Target, a colicin D immunity protein domain-containing protein from Hymenobacter: MMEDASWTTRVVAAIKDVADTSFQQRAWLGAGPEMSSFVETYCTLYDDNNFDGFLAQPAWEETGLNDAVRQEMVRLDQLFQAYQEPGSDAEILVDPKWQEVTQQAQQVLRTISAEATTAG
Starting binder, an antibody Fv with a heavy and a light chain: VH: QVQLQQPGAELVRPGASVKLSCKASGYTLTRASINWFKQRPDQGLEWIGRIILGNGETHYNQKFKDKAILTVDRSSSTAYMQLSSLTSEDSAVYYCTRALVYYGITLRISYWGQGTSVTVSS VL: DVVMTQTPLSLPVSLGDQASISCRSSQTVLYMYGGYYLHWYLQKPGQSPKLLIYKASNRQSGVPDRFSGSGSGTDFTLKISRVEAEDLGVYFCSQSTQLSVTFGGGTKLEIK

Folding the sequences together gives this model.
């Protein structure tokens, strides 16, 4: 359980970086002290935290997340995997297709928050 | 999840060539690269070069440009490294790896094949 | 190429000891907007290297919190707070700020 919750915590944290467009504007464009990029954001979720393995694990209940969250994460994965970036990070941040990805990440986080509230 | 499959061993004669395979499974971004490394016990790890999966573009360590040729067969998701004019100096373990590329540089290497042990013997 | 120098080359320990491994690069490994592209790997006998720490201080998923990385500029350190048997092997630092990826010579962590 602690190991599964730790993996879940890291995946959710990586999804927060996908959802946080204000952070992206600062960090991807060098407008603040944070250092990041589109490719770093992708790498953190997929390579560092093994998002596809996380979604494919057979005992989903061990994640501590319900099925509604899983379905929304799968939709996020589909949108992110289909995304064809236009070139620079500046171009990505104004791309409506990227906005679809960030909005789905935001929806995942809203559903996680709603789950915690109804369970409490 | 990305997995990289390499044959375990190759025994080759001096002067010959060998073609090492690296089959990627799982999903891969078109902007990913397969990087190849040589490891001898007393020499550590050396970067040989990389191939970009989406377009086949190659980049080589200058030391290996006349030794190695990297190719990819996208239909089978298999990368290849051909080593030519083999000598005992080429006896090593060769790893293929998958890493993402950001403006021409490699981020970090999360996925390693198990390595192919190449033995060059007369 | 960026030269990576590791010390020590061999680090004998008892289980439960703290271990500290140093890595110095011949030039900065800071890459614009990306952070320090200095990474640490562990290679156990007969296995391929495995990523432990990326970008100086970030633990890869599944790496225990007894591993920590620190440093800046050209000087970096990997620490293991309490060495366990599974931690034995050869540790490599690596930089990826240029076309060529280069590795340090390795530090063998072994039982005293």
């Amino acid at each position: 359980m602690m190991e599964d919750a730790s993996w879940t915590t890291r995946v959710v944290a990586a999804i927060k970086d996908v959802a946080d467009t204000s952070f992206q504007q600062r960090a991807w464009l060098g407008a603040g002290p944070e250092m990041s990029s589109f490719v770093e954001t992708y790498c953190t979720l997929y390579d560092d935290n093994n998002f596809d393995g996380f979604l494919a694990q057979p005992a989903w209940e061990e994640t501590g997340l319900n099925d509604a969250v899983r379905q929304e994460m799968v939709r996020l994965d589909q949108l992110f995997q289909a995304y064809q970036e236009p070139g620079s990070d500046a171009e990505i941040l104004v791309d409506p297709k990227w906005q679809e990805v960030t909005q789905q990440a935001q929806q995942v986080l809203r559903t996680i928050s709603a789950e915690a509230t109804t369970a409490g | 999840q990305v997995q990289l499959q390499q044959p375990g061993a190759e025994l080759v004669r001096p002067g010959a060539s060998v073609k090492l395979s690296c089959k990627a499974s799982g999903y891969t971004l078109t902007r990913a690269s397969i990087n190849w490394f040589k490891q001898r016990p007393d020499q550590g790890l050396e970067w040989i070069g990389r191939i970009i999966l989406g377009n086949g573009e190659t980049h080589y360590n200058q030391k290996f440009k006349d030794k190695a040729i990297l190719t990819v067969d996208r239909s089978s998701s298999t990368a290849y490294m051909q080593l030519s004019s083999l000598t005992s100096e080429d006896s090593a373990v060769y790893y293929c790896t998958r890493a993402l590329v950001y403006y021409g540089i490699t981020l970090r290497i999360s996925y390693w094949g198990q390595g192919t042990s190449v033995t060059v013997s007369s | 190429d960026v030269v990576m120098t590791q010390t020590p080359l061999s680090l004998p320990v008892s289980l439960g000891d703290q271990a500290s491994i140093s890595c110095r690069s011949s030039q900065t490994v800071l890459y614009m907007y990306g952070g320090y592209y200095l990474h640490w790997y562990l290679q156990k006998p007969g296995q391929s290297p495995k990523l432990l720490i990326y970008k100086a201080s970030n633990r890869q998923s599944g790496v225990p919190d007894r591993f920590s990385g620190s440093g800046s500029g050209t000087d970096f350190t990997l620490k293991i707070s309490r060495v366990e048997a599974e931690d034995l092997g050869v540790y490599f630092c690596s930089q990826s700020t240029q076309l060529s990826v280069t590795f340090g010579g390795g530090t063998k962590l072994e039982i005293k």

Residues are numbered sequentially along each chain. The site was largely helical and strongly acidic, with Glu40, Asp47, Asp48, Asp52, Glu85 and Asp89 lying around a greasier patch of Phe38, Val39, Tyr42 and Cys43. In the starting design, heavy-chain Arg108 formed salt bridges with target Glu40 and Asp48, Arg98 with Asp47, and Arg31 with Glu85, while light-chain Lys55 paired with Glu40. Heavy-chain Leu29, Leu100 and Leu107 covered the greasy patch. Every structure and every binding effect described here was computed, not measured in a laboratory. Each round altered the baseline, meaning the best design so far.

The opening round made one light-chain swap, Q60D. Under Q60D, binding to the target was predicted to be worse, and the baseline stood. Gln60, in CDR-L2, had only grazed target Asp47 and Asp48, and Asp60 held no steady contact at all. A likely reason is charge: a negative side chain was placed near two others.

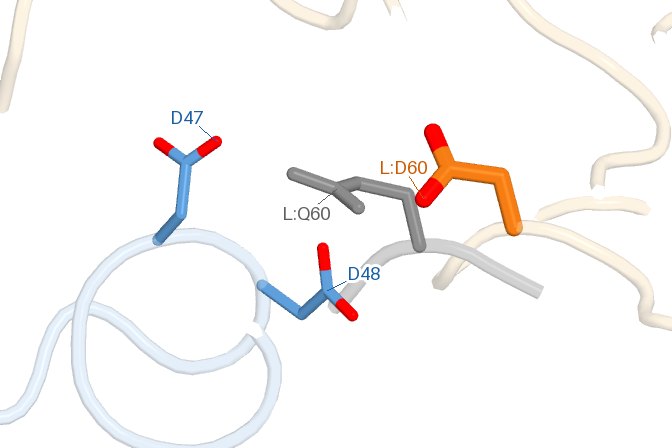
Light-chain Q60D, with the old side chain in gray, the new one in orange and target Asp47 and Asp48 in blue. Each close-up shows one of several predicted models, with close polar atoms joined by dashes; the description keeps to bonds found in a majority of the models.

The next round joined heavy-chain R98K to light-chain S61G. The predicted consequence of R98K/S61G was weakened binding, so the baseline was kept. Arg98, in CDR-H3, had formed a salt bridge with target Asp47, and Ser61, in CDR-L2, had lain loosely near Arg10, Asp48 and Asn49. The model settled on no reliable pose for the variant, so its new contacts cannot be read. Lysine keeps arginine's positive charge, so charge alone does not explain the drop, and the two swaps were not separated.

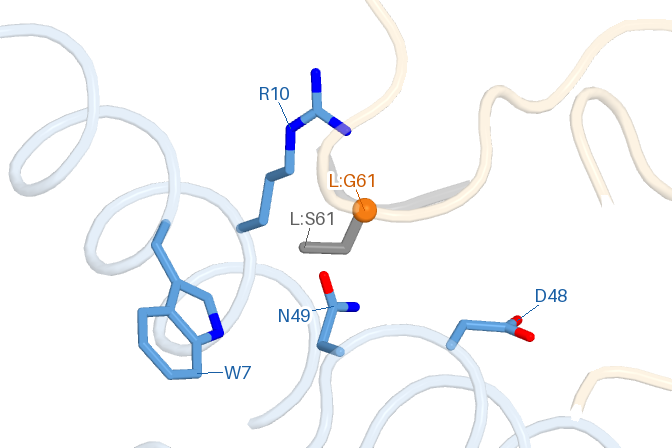
Light-chain S61G, laid onto the earlier design's pose, with target Trp7, Arg10, Asp48 and Asn49.

Heavy-chain Y27V came next, in CDR-H1. Versus the baseline, the Y27V variant was predicted to be about an equally good binder, and it was not carried forward. Tyr27 had packed on target Asp52; Val27 touched nothing steadily. The pose shifted, bringing Leu29 onto Phe38 and Thr30 into hydrogen bonds with Glu85, while light-chain Leu30 and Tyr33 lost contacts with the target's Met35, Gly30 and Ser36. These gains and losses may have roughly cancelled.

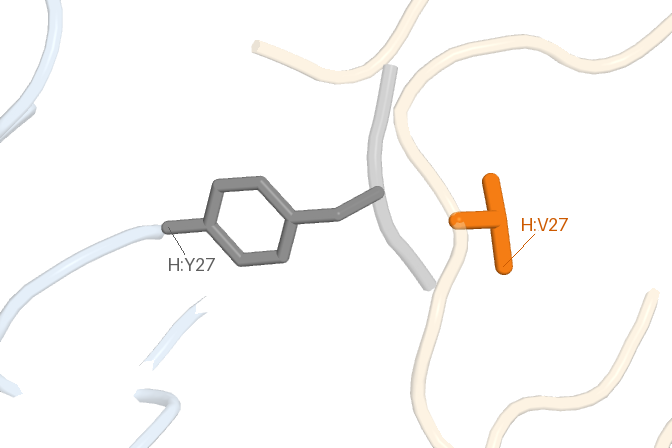
Heavy-chain Y27V, with the old binder laid onto the new pose and no target residue close enough to draw.

The following round paired heavy-chain V101Q with light-chain Y33G. Under V101Q/Y33G, binding to the target was predicted to be better, and the pair became the new baseline. Residue 101, in CDR-H3, only grazed target Val39 before and after. In CDR-L1, Tyr33 had packed on the target's Leu29 and Gly30 and shared a backbone hydrogen bond with Ser36; Gly33 merely came near Pro33 and Met35. Elsewhere, heavy-chain Leu29 gained Phe38, Thr30 gained a hydrogen bond to Glu85, and Arg31 packed on Val39. These heavy-chain gains may have outweighed the light-chain losses, but neither swap can be credited alone.

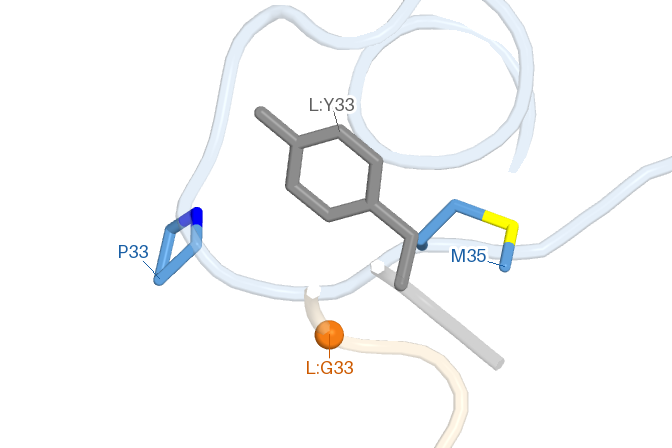
Light-chain Y33G, with the old binder laid onto the new pose and target Pro33 and Met35 drawn.

On this new baseline, heavy-chain Y27V returned, now with light-chain K55R. The predicted consequence of Y27V/K55R was severely weakened binding, and the baseline stayed. Tyr27 had by now moved onto target Tyr42 and Gln81, and Lys55 held a salt bridge with Glu40. No dependable pose emerged for the variant. Losing an aromatic side chain that had gained a partner in Tyr42 may have mattered more than before, though K55R could equally have contributed.

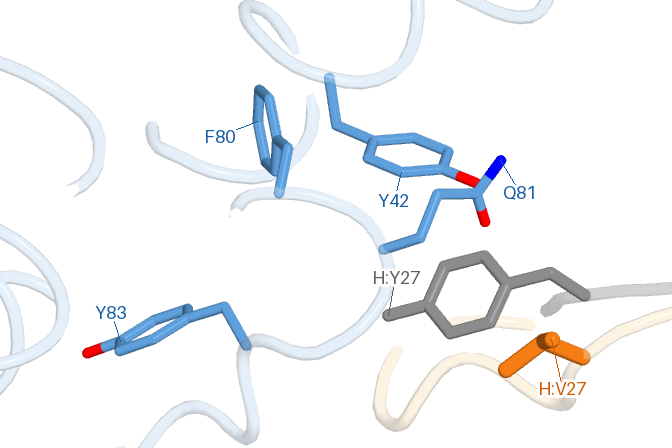
Heavy-chain Y27V, laid onto the earlier design's pose, with target Tyr42, Phe80, Gln81 and Tyr83.

Light-chain G34D followed, in CDR-L1. Versus the baseline, the G34D variant was predicted to be the stronger binder, and it was carried forward. Gly34 had only skimmed target Met35, Asp34 made no steady contact, and heavy-chain Tyr111 even lost a hydrogen bond to Asp47. The contacts do not explain the improvement.

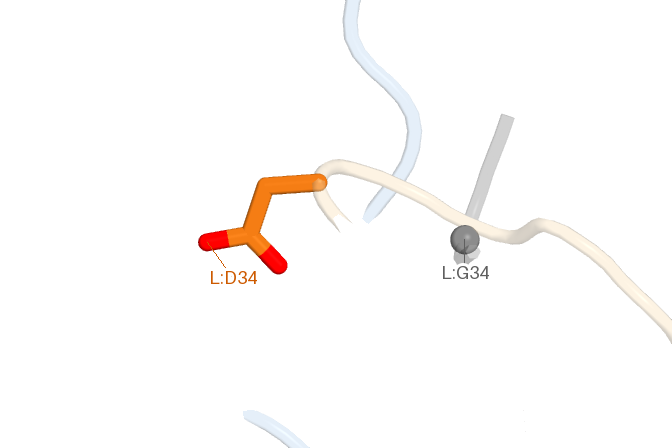
Light-chain G34D, with the old binder laid onto the new pose and no target residue close enough to draw.

The next pair, L29F/S33T, lay wholly in the heavy chain. Under L29F/S33T, binding to the target was predicted to be far worse, and the baseline held. Leu29 had packed on target Phe38, Tyr42 and Glu85; Phe29 kept only Tyr42. Residue 33 touched nothing steadily in either version, and Arg108 lost its packing on Cys43. The bulkier aromatic ring may have suited the leucine's place poorly.

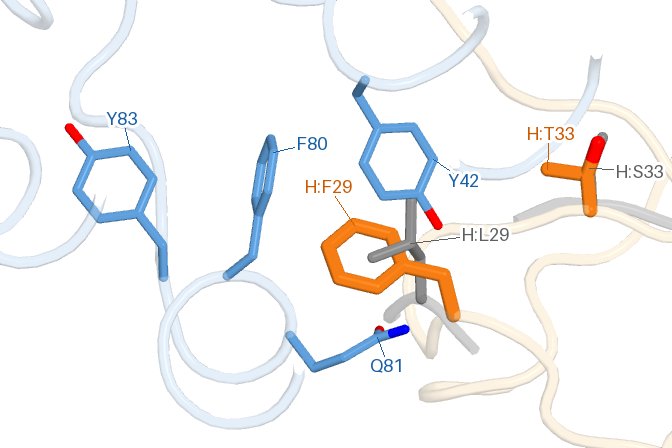
Heavy-chain L29F and S33T, with the old binder laid onto the new pose and target Tyr42, Phe80, Gln81 and Tyr83 drawn.

Heavy-chain T28V was then combined with light-chain Y54N. The predicted consequence of T28V/Y54N was strengthened binding, making this the new baseline. Residue 28 had no steady contact before or after. Tyr54, a framework residue, had packed on target Asp48, which Asn54 scarcely reached. Meanwhile heavy-chain Ser110 packed on Asp47 and Tyr111 hydrogen-bonded to it. Those polar contacts may have helped, but the swaps were not tested apart.

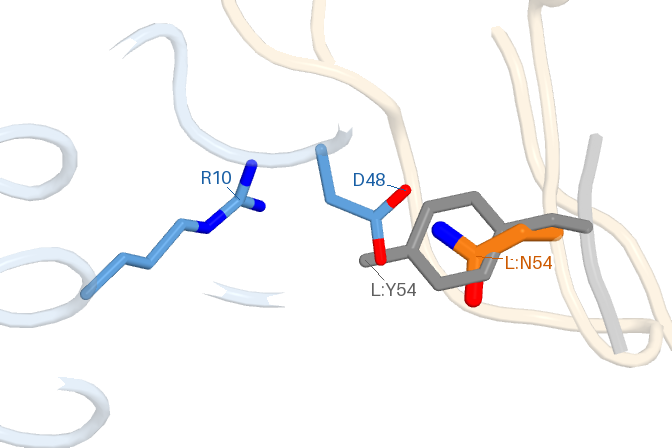
Light-chain Y54N, with target Arg10 and Asp48.

Next came heavy-chain L29I with light-chain S61T. Versus the baseline, the L29I/S61T variant was predicted to be about an equally good binder, and the baseline was retained. Ile29 kept Tyr42 but lost target Phe38 and Glu85. Ser61 had hydrogen-bonded to Trp7, packed on Asn49 and shared a backbone hydrogen bond with Asp48. Thr61 kept the last two, packed on Trp7 and gained hydrogen bonds to Asn49 and the backbone of Asp48. Threonine retains serine's hydroxyl group, which may have helped to offset losses elsewhere.

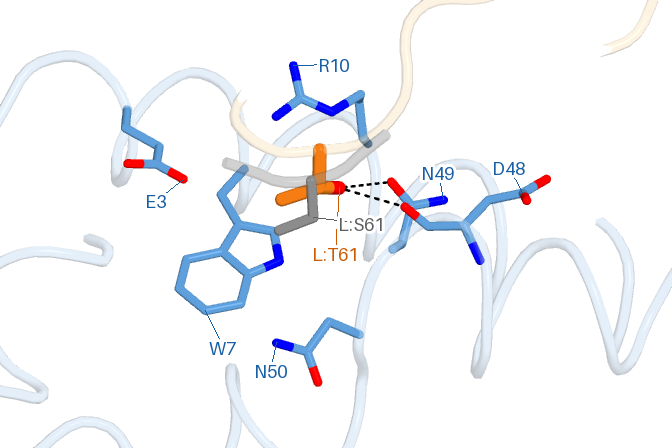
Light-chain S61T, with target Glu3, Trp7, Arg10, Asp48, Asn49 and Asn50.

A single heavy-chain swap followed in CDR-H3, S110L. Under S110L, binding to the target was predicted to be worse, and the baseline remained. Both Ser110 and Leu110 packed on target Asp47, but Tyr111 lost its packing and hydrogen bond there, and Leu29 lost Phe38. A greasy side chain is probably a poor companion for a charged aspartate.

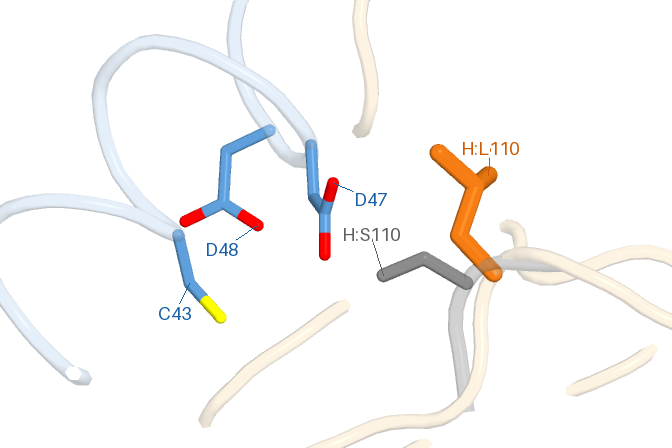
Heavy-chain S110L, with target Cys43, Asp47 and Asp48.

Heavy-chain L107I was next tried with light-chain K55R. The predicted consequence of L107I/K55R was greatly weakened binding, so neither was kept. Leu107 had packed on target Val39, Glu40 and Cys43; Ile107 lost Glu40. Arg55 preserved the salt bridge with Glu40 and even added a hydrogen bond to the backbone of Met35. The pose shifted, however, and heavy-chain Tyr27 left Tyr42 while Leu29 left Phe38. That disturbance may underlie the drop, whichever swap caused it.

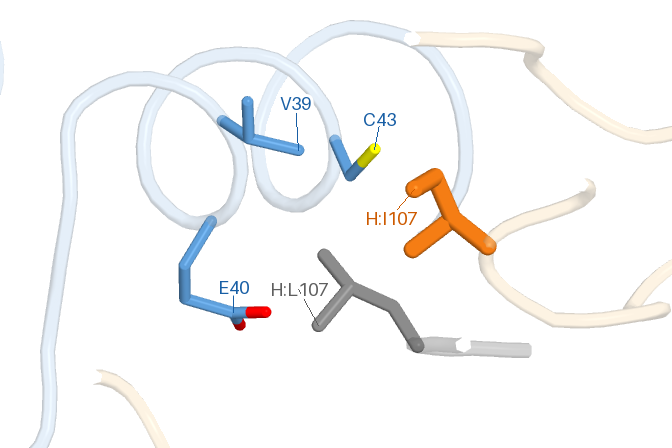
Heavy-chain L107I, with target Val39, Glu40 and Cys43.

Two heavy-chain leucines changed together in L29F/L100I. Versus the baseline, the L29F/L100I variant was predicted to be by far the weaker binder, and it was dropped. Phe29 kept target Phe38 and Tyr42 but lost Glu85, while Ile100 kept Val39 and Cys43 but lost Tyr42. Thr30 and Arg31 also lost backbone hydrogen bonds to Glu85. Altered side-chain shape may have disturbed the loop, though the two effects cannot be separated.

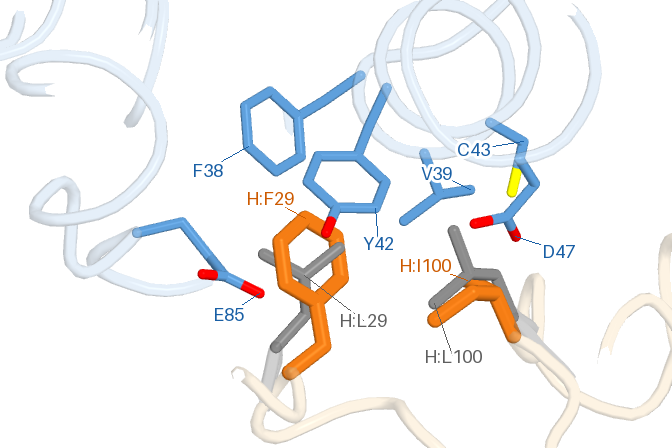
Heavy-chain L29F and L100I, with target Phe38, Val39, Tyr42, Cys43, Asp47 and Glu85.

Heavy-chain Y27V and L29F were then joined. Under Y27V/L29F, binding to the target was predicted to be far worse, leaving the baseline in place. Tyr27 had packed on target Tyr42 and Gln81 and hydrogen-bonded to the backbone of Tyr83; Val27 packed on Asp52 instead. Phe29 moved to Tyr46, Asp52 and Gln81. The whole pose differed, so the loss cannot be pinned on one contact.

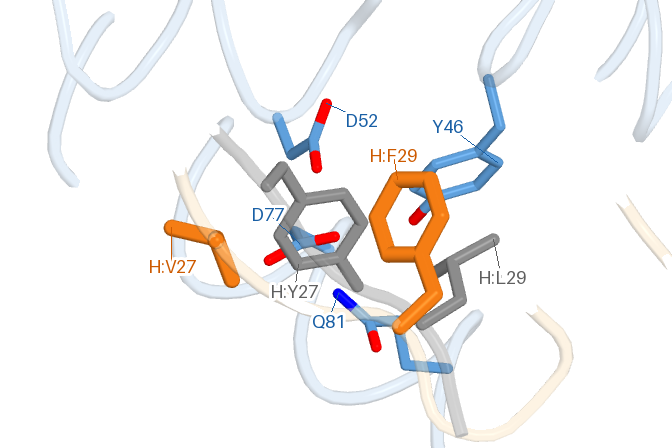
Heavy-chain Y27V and L29F, with the old binder laid onto the new pose and target Tyr46, Asp52, Asp77 and Gln81 drawn.

Heavy-chain R108I was tested alone. The predicted consequence of R108I was drastically weakened binding, and the baseline stood. Arg108 had formed salt bridges with target Glu40 and Asp48 and packed on Cys43. No trustworthy pose was found for the variant. Isoleucine has no charge to offer two acidic partners, which probably explains the loss.

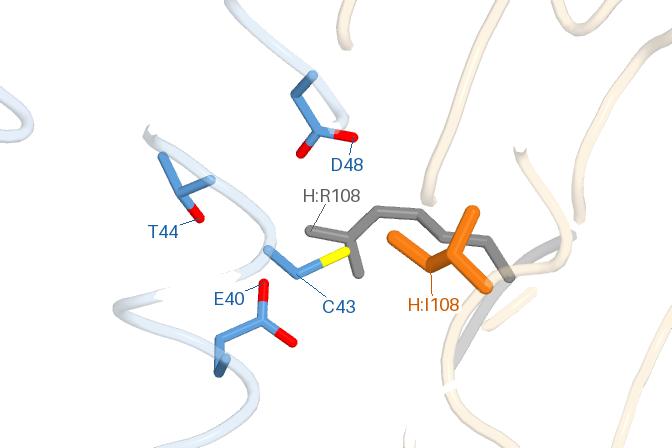
Heavy-chain R108I, laid onto the earlier design's pose, with target Glu40, Cys43, Thr44 and Asp48.

Heavy-chain R108L was paired with light-chain S61M. Versus the baseline, the R108L/S61M variant was predicted to be much the weaker binder, and it was set aside. Arg108 again gave up its charge, and Ser61 the hydroxyl group that had served it beside target Trp7. The model again offered no reliable pose. Loss of the arginine's charge is a likely cause, with any share due to S61M unknown.

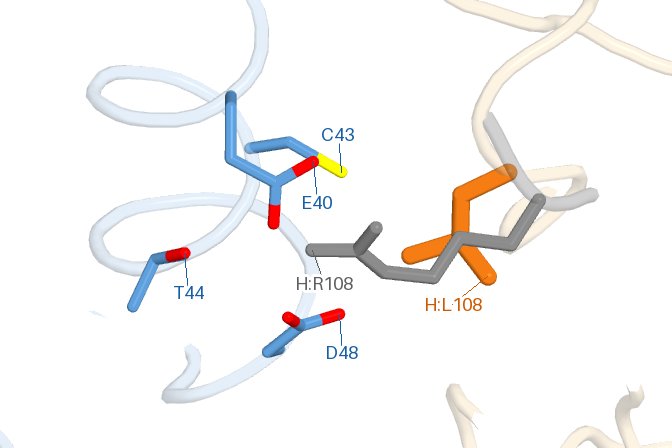
Heavy-chain R108L, laid onto the earlier design's pose, with target Glu40, Cys43, Thr44 and Asp48.

The overall best was therefore the T28V/Y54N design, which also carried V101Q, Y33G and G34D and was predicted to bind far better than the start: VH: QVQLQQPGAELVRPGASVKLSCKASGYVLTRASINWFKQRPDQGLEWIGRIILGNGETHYNQKFKDKAILTVDRSSSTAYMQLSSLTSEDSAVYYCTRALQYYGITLRISYWGQGTSVTVSS VL: DVVMTQTPLSLPVSLGDQASISCRSSQTVLYMGDGYYLHWYLQKPGQSPKLLINKASNRQSGVPDRFSGSGSGTDFTLKISRVEAEDLGVYFCSQSTQLSVTFGGGTKLEIK

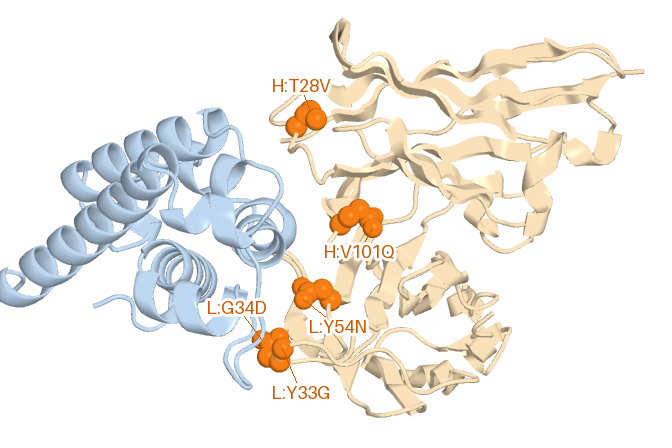
The whole final complex, with the target in pale blue, the binder in pale orange and the side chains that differ from the start as orange spheres.

For this target, the predictions favor positive charge facing the acidic helices. Heavy-chain Arg108 is the clearest case, since removing it alone was predicted to be very costly. Arg98 and light-chain Lys55 also meet acidic residues, but their conservative swaps were tested only in company. Heavy-chain positions 29, 100 and 107 call for compact greasy side chains over Val39, Tyr42 and Cys43. Leucine is the safest choice at 29: phenylalanine appeared only in much weaker combinations, whereas isoleucine was tolerated in one. Tyr27 is worth keeping in the final pose, although its loss was harmless in the starting one. Near Asp47 and Asp48, the predictions favor small or polar side chains, such as heavy-chain Ser110 and light-chain Gln60 and Ser61, and disfavor leucine at 110 and aspartate at 60. A negative charge is not barred everywhere, since Asp34 was predicted to help where it touched nothing steadily. The light chain's tyrosines at 33 and 54 proved dispensable in the predictions, though each was replaced alongside another swap.